# Substitutions in an antibody Fv directed at Immunity protein 51

The target was Immunity protein 51: MAHPDDFSALEPVRFVAGITASSIIYSPGGPEYHGHSSVLDAHGIEGSGYDFTGALQAVLTDRSPESMSAVGFDPEAGMVSVYGNDTDALLVAAKELHTLIVDAAALDAALHRAAELGFED

The starting antibody Fv was: VH: QVQLVQSGAEVKKPGSSVKVSCKASGGTIDNSLINWVRQAPGQGLEWMGGIIVRDDTANYAQKFQGRVTITADKSTSTAYMELSSLRSEDTAVYYCARSFIDPAGYIFGMNVWGQGTTVTVSS VL: QSVLTQPPSASGTPGQRVTISCSGSSSIIEDYDINWYQQLPGTAPKLLIYDNDYRPRGVPDRFSGSKSGTSASLAISGLQSEDEADYYCAALDQSLIVWVFGGGIKLTVL

Folding the sequences together gives this model.
């Protein structure tokens, strides 16, 4: 079972413990946005919470379908929210999301894959 | 993108009540805390209260407890703030502001604001 | 009674780094989520920083937040004339769902 401390190295992804569910959250538009601008432009998107959620769903579908099925998604334009009671699945999702945040090539590949799988906003 | 549009300016007499509306467009408010924040002329921002729309649960600043009622109508994506027993010091601009609430119950900052509603209380 | 205190004004020159402070009890500063809001004259406030040091989309990276002990700070590097505004700290108690605003600070760019 993942512990809240397991998420601390994944900034700016943040873990939130709740009563009925736990979540990971991320607000796009920080330094990663400036480093990703050519990728976002090539895909015709703004880098919203919806865009990052689609990319994450594509990666989880391909790399960890059990985690994909174990979590829910409640994004907004300004943030990503991935929630559930399976904290190991949330940690997997957090690690994949962190990769998309810090690695522009990973984000580019995930966005292409999201379009193929129908996870576009 | 969610936008908040508030009802128009009001001129009220002391002792009366005012009800300001805050209608969301371009999205829903179901996953929101809708906050009410006021600003008297030349003064700072003052949180009055807010409503968690999906639970229909309102919380109020202690200063306003008993005079303010905050409600929401999910079907019209509209929140309301009613302030009773108005006094001259209630003259202010009243803002609604939305915070996203994620499914775990975490409340984010007020990132979407209405345009403000001027309420003037004068005899 | 927990109160957030801000000095009434601050000033700086273009290109300078300025720090705007917000003081409170250690229980508020350490335990609550600190936000920062910018208010340009005649406009609604704008969220600059949430959850102590996170920037929402569209906020320039020259704005940064931090907190320690009894103080929260908003730093503005590379000060520009358009940064002349009122700045408010706010604290959120996530469990009680209560916000408290500081009194605000007018930043003048000379």
């Amino acid at each position: 079972m993942a512990h809240p401390d397991d998420f601390s190295a994944l900034e700016p992804v943040r873990f939130v413990a709740g009563i009925t569910a736990s979540s990971i959250i991320y607000s796009p538009g920080g330094p990663e946005y400036h480093g990703h601008s050519s990728v976002l432009d090539a895909h015709g998107i703004e880098g919203s919470g919806y865009d990052f959620t689609g990319a994450l769903q594509a990666v989880l579908t391909d790399r960890s379908p059990e985690s994909m099925s174990a979590v829910g998604f409640d994004p907004e334009a300004g943030m990503v929210s991935v929630y559930g009671n399976d904290t190991d699945a949330l940690l997997v999702a957090a690690k994949e999301l962190h990769t998309l945040i810090v690695d522009a090539a990973a984000l580019d590949a995930a966005l292409h894959r999201a379009a193929e799988l129908g996870f576009e906003d | 993108q969610v936008q908040l549009v508030q009802s128009g300016a009001e001129v009220k007499k002391p002792g009366s009540s005012v009800k300001v509306s805050c209608k969301a467009s371009g999205g829903t408010i179901d996953n929101s805390l809708i906050n009410w924040v006021r600003q008297a002329p030349g003064q700072g921002l003052e949180w009055m209260g807010g409503i968690i729309v999906r639970d229909d649960t309102a919380n109020y600043a202690q200063k306003f407890q008993g005079r303010v009622t905050i409600t929401a109508d999910k079907s019209t994506s509209t929140a309301y703030m009613e302030l009773s027993s108005l006094r001259s010091e209630d003259t202010a601009v009243y803002y609604c502001a939305r915070s996203f609430i994620d499914p775990a119950g975490y409340i984010f900052g007020m990132n979407v604001w209405g345009q403000g509603t001027t309420v003037t209380v004068s005899s | 009674q927990s109160v957030l205190t801000q000095p009434p004004s601050a000033s700086g020159t273009p290109g300078q780094r300025v720090t705007i402070s917000c003081s409170g009890s250690s229980s508020i500063i350490e335990d609550y989520d600190i936000n920062w809001y910018q208010q340009l004259p005649g406009t609604a406030p704008k969220l600059l920083i949430y959850d102590n040091d996170y920037r929402p989309r569209g906020v320039p990276d020259r704005f940064s937040g931090s907190k320690s002990g009894t103080s929260a700070s908003l730093a503005i590097s590379g000060l520009q004339s358009e940064d002349e505004a009122d700045y408010y700290c706010a604290a959120l108690d996530q469990s009680l769902i209560v916000w408290v605003f500081g009194g605000g600070i007018k930043l003048t760019v000379l």

Every structure and outcome described here was computed, and none was measured. Numbering runs sequentially along each chain rather than by an antibody scheme. Antibody residues carry the prefix VH or VL, and unprefixed residues belong to the target.

The site comprised strand residues, including R14, V16, S22, S23, I25, S81 and Y83, and neighbouring loops, one bearing the acidic D74 and E76. In the starting model, CDR-H3 lay across these strands and the acidic loop, while CDR-L2 and the adjoining framework reached P12, R14, S27 and the loop around E46. Each candidate was built on the current lead and compared with it.

## VL R57Y

VL R57Y left predicted binding essentially unchanged. This CDR-L2 arginine had formed a salt bridge with E46, rested against E46 and S48, and hydrogen-bonded to the A77 backbone. Tyrosine instead lay against Y33. Elsewhere, VL Y50 gained contact with M79 and VH Y106 lost its packing against R14. The changes may have offset one another, and the substitution was not kept.

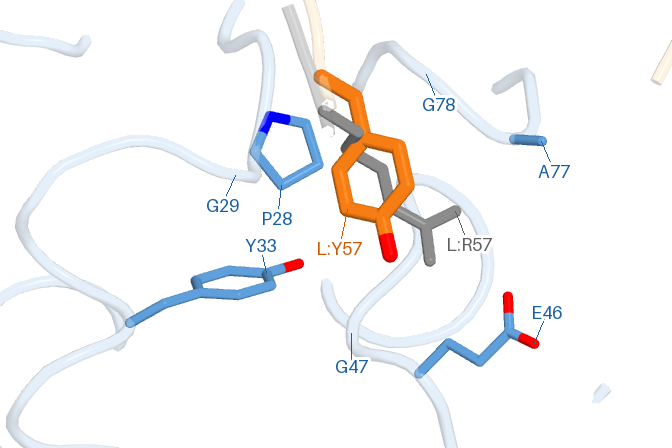
VL R57Y is shown near Y33, E46 and A77, with the old side chain gray, the new one orange and target residues blue. Throughout, dashed lines are the polar contacts of just the one model drawn; the description keeps to bonds found in a majority of the models.

## VL Y54W

VL Y54W was predicted to weaken binding. The CDR-L2 tyrosine had rested against P12, but the tryptophan candidate could not be placed reliably on the target. The larger ring may have been hard to accommodate, although no dependable contacts were available to show this.

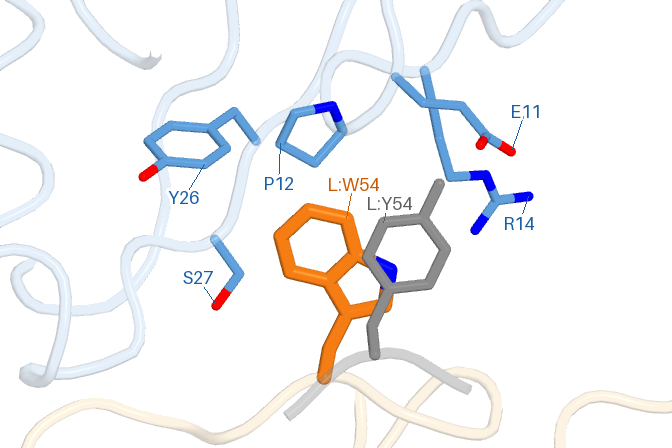
VL Y54W is shown beside E11, P12, R14 and S27.

## VL R57G

With VL R57G, predicted binding stayed about the same, and the lead was retained. Glycine gave up the arginine's contacts, including the E46 salt bridge, and made a backbone hydrogen bond to S27. Tolerance of this truncation suggested that the salt bridge contributed little overall, as is common for ion pairs exposed to water.

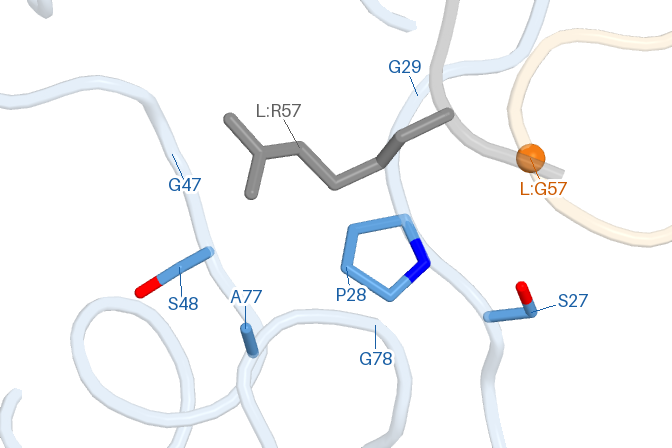
VL R57G is shown with S27, S48 and A77.

## VH A104L

VH A104L caused a large predicted loss. Alanine, in the middle of CDR-H3, had fitted against V16, S22 and S23 on the target's strands. With leucine, no trustworthy binding arrangement emerged. The loop probably approached this surface too closely to admit a branched side chain.

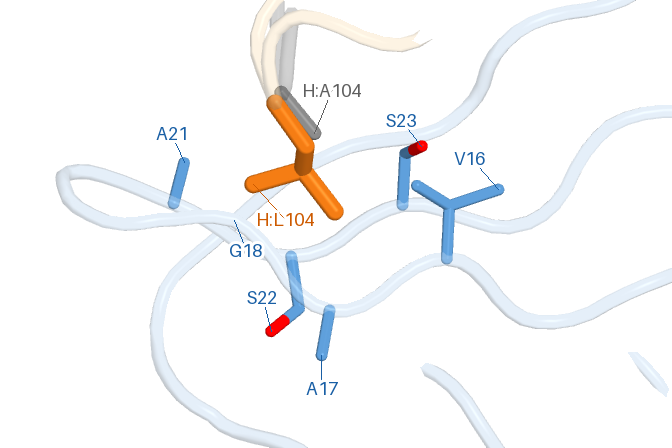
VH A104L is overlaid on the earlier design's pose, near V16, S22 and S23.

## VH R98Y + VH A104R + VH Y106L

The candidate VH R98Y + VH A104R + VH Y106L underperformed severely in silico. Its position on the target was uncertain. In the lead, VH R98 had paired with E76, VH A104 had sat against the strands, and VH Y106 had hydrogen-bonded to R14 while contacting R14, V16 and I25. Crowding at VH position 104 would agree with the leucine result, but the three effects could not be separated.

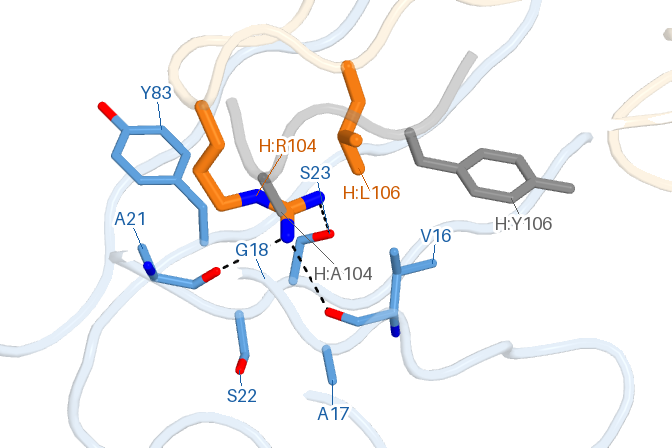
VH A104R and VH Y106L are shown with V16, S22, S23 and Y83.

## VH Y106G + VH F108L + VL Y54F

Predicted binding was greatly reduced by VH Y106G + VH F108L + VL Y54F, and the complex could not be modelled with confidence. The substitutions removed the VH Y106 ring from V16 and I25, shrank the side chain that had met I25 and M79, and deleted the hydroxyl of the tyrosine beside P12. Poorer coverage of the hydrophobic surface was a plausible cause, though no single substitution could be blamed.

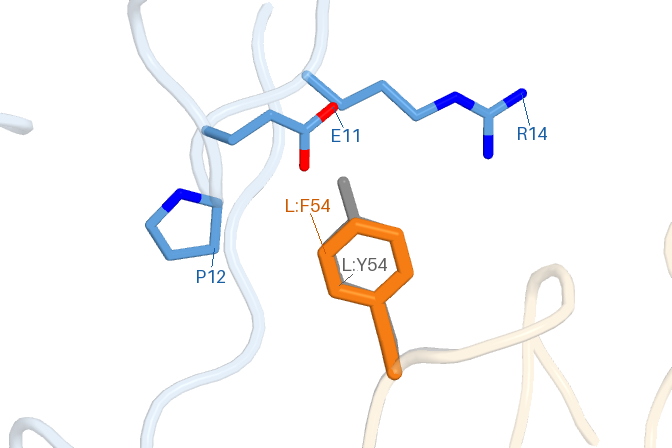
VL Y54F is overlaid on the earlier design's pose, beside E11, P12 and R14.

## VH Y106L + VL D33Y + VL Y50A

VH Y106L + VL D33Y + VL Y50A was predicted to weaken binding sharply. Besides replacing the CDR-H3 tyrosine, it enlarged a CDR-L1 residue that had only grazed R14 and removed the framework tyrosine that had packed against and hydrogen-bonded to S27. The new contacts could not be established. VH Y106 had changed in each combination so far, which suggested a role for it without isolating one.

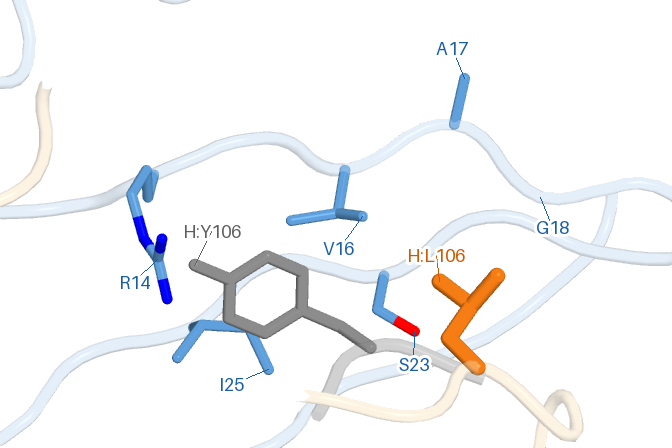
VH Y106L is shown among R14, V16, S23 and I25.

## VH A104D

VH A104D produced a large predicted loss and left the binding geometry unresolved. Aspartate put a carboxylate where a methyl group had met V16, S22 and S23. Its extra bulk probably interfered as leucine's had, perhaps with the added cost of stripping water from a charge.

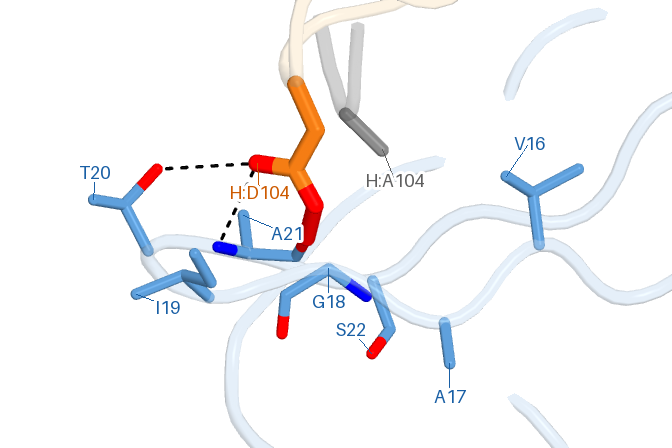
VH A104D is shown with V16 and the segment from A17 to S22.

## VH A104G

Predicted binding was effectively unchanged by VH A104G. The alanine's packing disappeared, but the glycine backbone hydrogen-bonded to the main chain of I19 and T20. VH Y106 also lost contact with I25, as did VL Y54 with P12. Small size therefore seemed to matter more than the methyl group itself. The starting design remained the current lead.

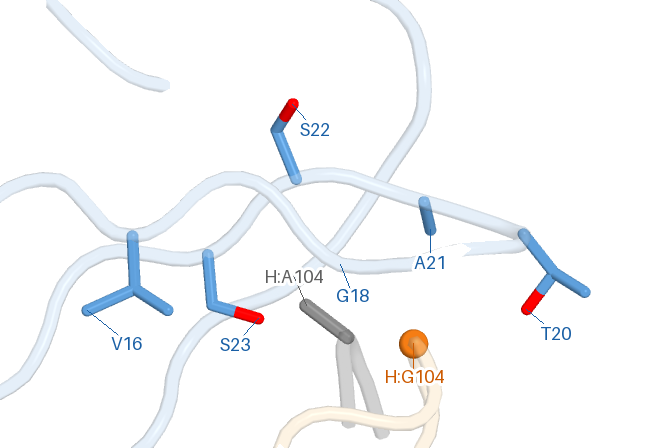
VH A104G is shown near V16, T20, S22 and S23.

## VH F100R

VH F100R was predicted to strengthen binding greatly and was carried forward. The CDR-H3 phenylalanine had lain against E76 and M79. Arginine preserved that packing while adding salt bridges to D74 and E76 and hydrogen bonds to S81 and the D74 backbone. Its long aliphatic stem and positive tip appeared to suit the acidic loop much better than a neutral ring.

Elsewhere, VH A104 gained main-chain hydrogen bonds with I19 and T20 and contact with A21. VH Y106 lost its packing against R14 and I25, and VL Y54 no longer rested on P12.

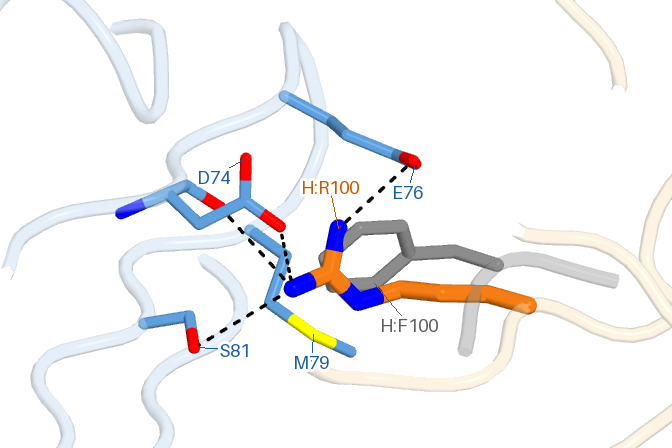
VH F100R is shown with D74, E76, M79 and S81.

## VH R100N

VH R100N markedly underperformed the new lead in silico. Asparagine hydrogen-bonded to E76 but reproduced neither the arginine's salt bridges nor its packing. E76 also lost its interactions with VH R98 and VH N31, while E11 lost a hydrogen bond from VL Y54 and came close to the like-charged VL D53. Polarity alone thus seemed insufficient at VH position 100, where reach and positive charge probably mattered.

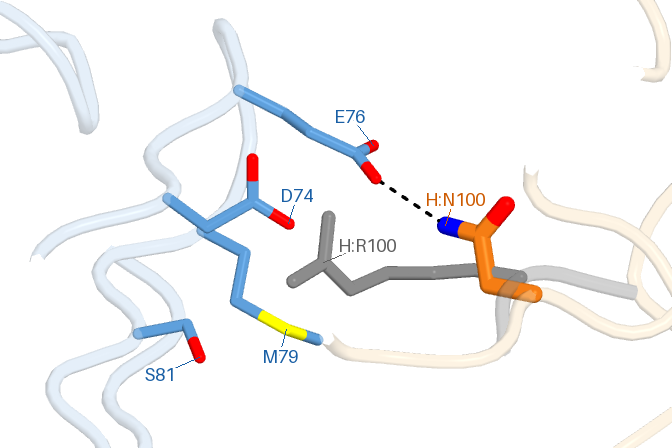
VH R100N is shown beside D74, E76, M79 and S81.

## VH D102N

VH D102N gave a predicted gain, and this candidate became the current lead. Both residues hydrogen-bonded to S23, so that contact did not explain the difference. Removing a negative charge near D74 may have eased repulsion while preserving the bond.

The surrounding interface also shifted. VL D53 formed a salt bridge with R14, VL Y50 met I25, and VH A104 added a main-chain hydrogen bond with A21. Meanwhile, VH R100 lost its M79 and S81 contacts, and VH N31 lost its hydrogen bond to E76.

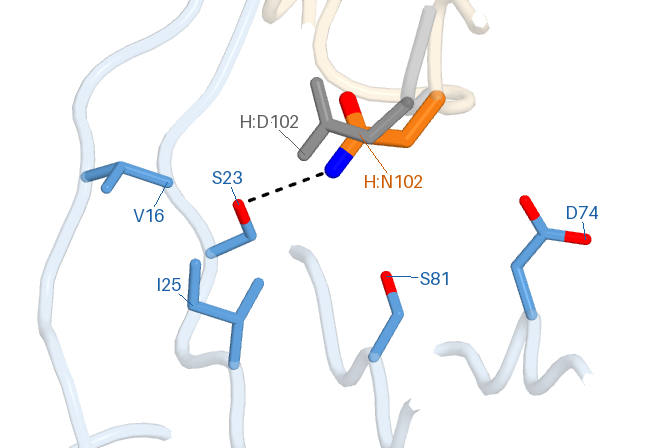
VH D102N is shown near S23, D74 and S81.

## VL Y50K

Predicted binding fell steeply with VL Y50K. The framework tyrosine had rested against I25, whereas lysine only brushed S27 and M79. The salt bridge from VH R98 to E76 and the packing of VH A104 against S22 were also lost. New links from VH N102 to S81 and from VL D33 to R14 evidently did not compensate. This partly hydrophobic patch probably suited an aromatic ring better than a flexible, charged chain.

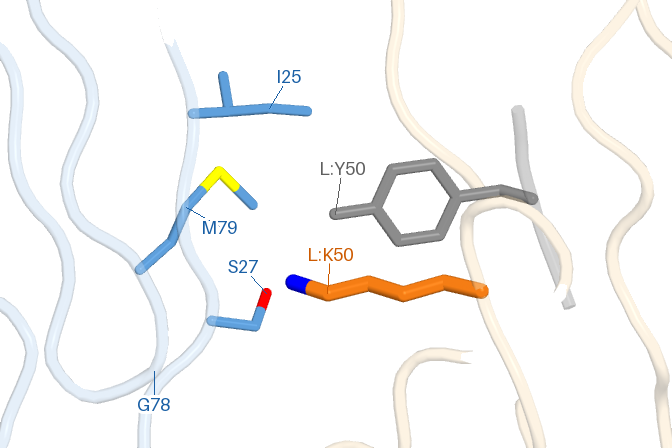
VL Y50K is shown with I25, S27 and M79.

## VH N31K + VH P103G + VL Y54I

Predicted binding was improved by VH N31K + VH P103G + VL Y54I, and all three substitutions were carried forward. In CDR-H1, asparagine had made marginal contact with E76, and lysine found no consistent partner. In CDR-H3, proline's packing against D74 and Y83 gave way to a hydrogen bond from the glycine backbone to D74. In CDR-L2, isoleucine kept the packing against R14 that tyrosine made in the preceding lead, but not its hydrogen bonds to the P12 and S27 backbones.

VH N102 also gained a hydrogen bond to S81, as did VL R57 to the E46 backbone, and VL Y50 exchanged its I25 contact for a hydrogen bond to S27. Glycine may have let CDR-H3 settle more favourably, but the gain could not be assigned to any one substitution.

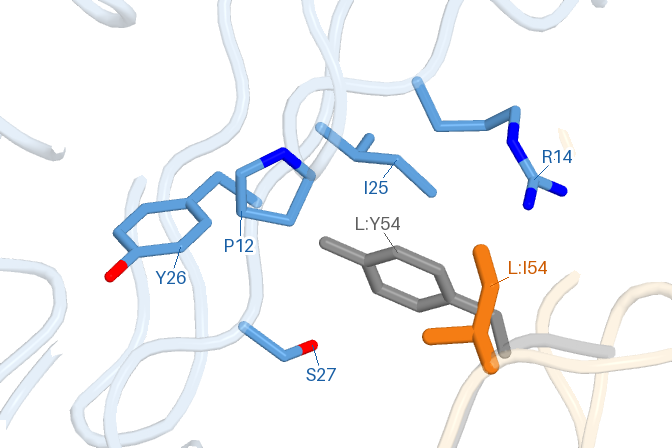
VL Y54I is shown beside P12, R14 and S27.

## VH A104D + VH Y106W + VL Y50W

VH A104D + VH Y106W + VL Y50W brought a large predicted loss, with no reliable model of the complex. In the lead, VH A104 had bonded to the backbone from I19 to A21, VH Y106 had contacted V16, and VL Y50 had hydrogen-bonded to S27. VH A104D had already been strongly unfavourable alone and might have accounted for the result, so little could be inferred about either tryptophan.

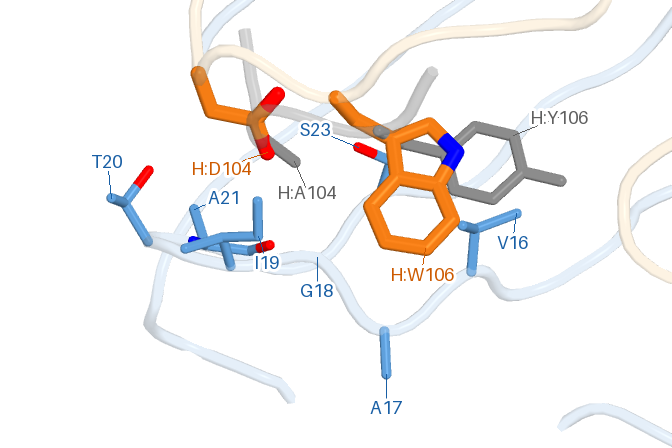
VH A104D and VH Y106W are shown with V16, I19, T20 and A21.

## VL R57H

VL R57H made no appreciable difference to predicted binding and was not adopted. Arginine had hydrogen-bonded to the E46 and G47 backbones and rested against G78. Histidine bonded to the P28 backbone instead, and VL D51 lost its backbone hydrogen bond to R14. As with tyrosine and glycine, this position appeared able to change partners at little cost.

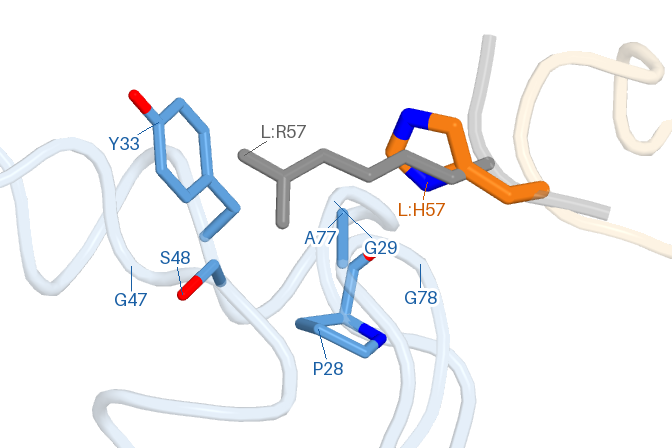
VL R57H is shown near P28, G47 and G78.

## The final design and the preferences of the site

The best design carried VH N31K + VH F100R + VH D102N + VH P103G + VL Y54I. It far outperformed the starting Fv in silico, and its interface was modelled with confidence.

Its sequence was: VH: QVQLVQSGAEVKKPGSSVKVSCKASGGTIDKSLINWVRQAPGQGLEWMGGIIVRDDTANYAQKFQGRVTITADKSTSTAYMELSSLRSEDTAVYYCARSRINGAGYIFGMNVWGQGTTVTVSS VL: QSVLTQPPSASGTPGQRVTISCSGSSSIIEDYDINWYQQLPGTAPKLLIYDNDIRPRGVPDRFSGSKSGTSASLAISGLQSEDEADYYCAALDQSLIVWVFGGGIKLTVL

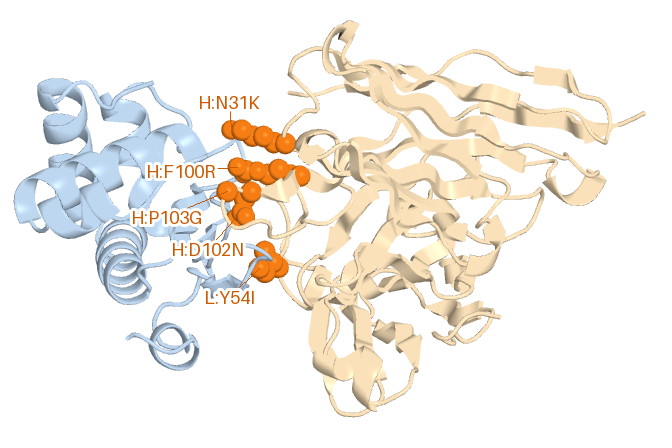
The whole final complex is shown with the target pale blue, the antibody pale orange and the side chains that differ from the start as orange spheres.

The predictions favoured an interface carried mainly by CDR-H3. The clearest preference was for a long, positive side chain at VH position 100, where arginine engaged D74 and E76, supported by the salt bridge from VH R98 to E76. At VH position 102, a neutral amide bonding to S23 and S81 was preferred to a carboxylate. VH position 104 called for alanine or glycine, probably so that its backbone could approach the loop from I19 to A21.

Around this core, the favoured design kept aromatic rings at VH Y106, against V16, and VH F108, against I25 and M79, although neither was varied alone. Tyrosine was strongly preferred to lysine at VL position 50. The target's R14 was met by the acidic VL D51 and VL D53 and by packing from VL I54, while VL I97 contacted I19. VL position 57 accepted every replacement tried, despite the arginine's visible contacts.

The predictions argued against bulk or charge at VH position 104, a short neutral side chain at VH position 100, negative charge at VH position 102, lysine at VL position 50 and tryptophan at VL position 54. They also disfavoured the combinations that removed aromatic rings from the V16, I25 and M79 surface.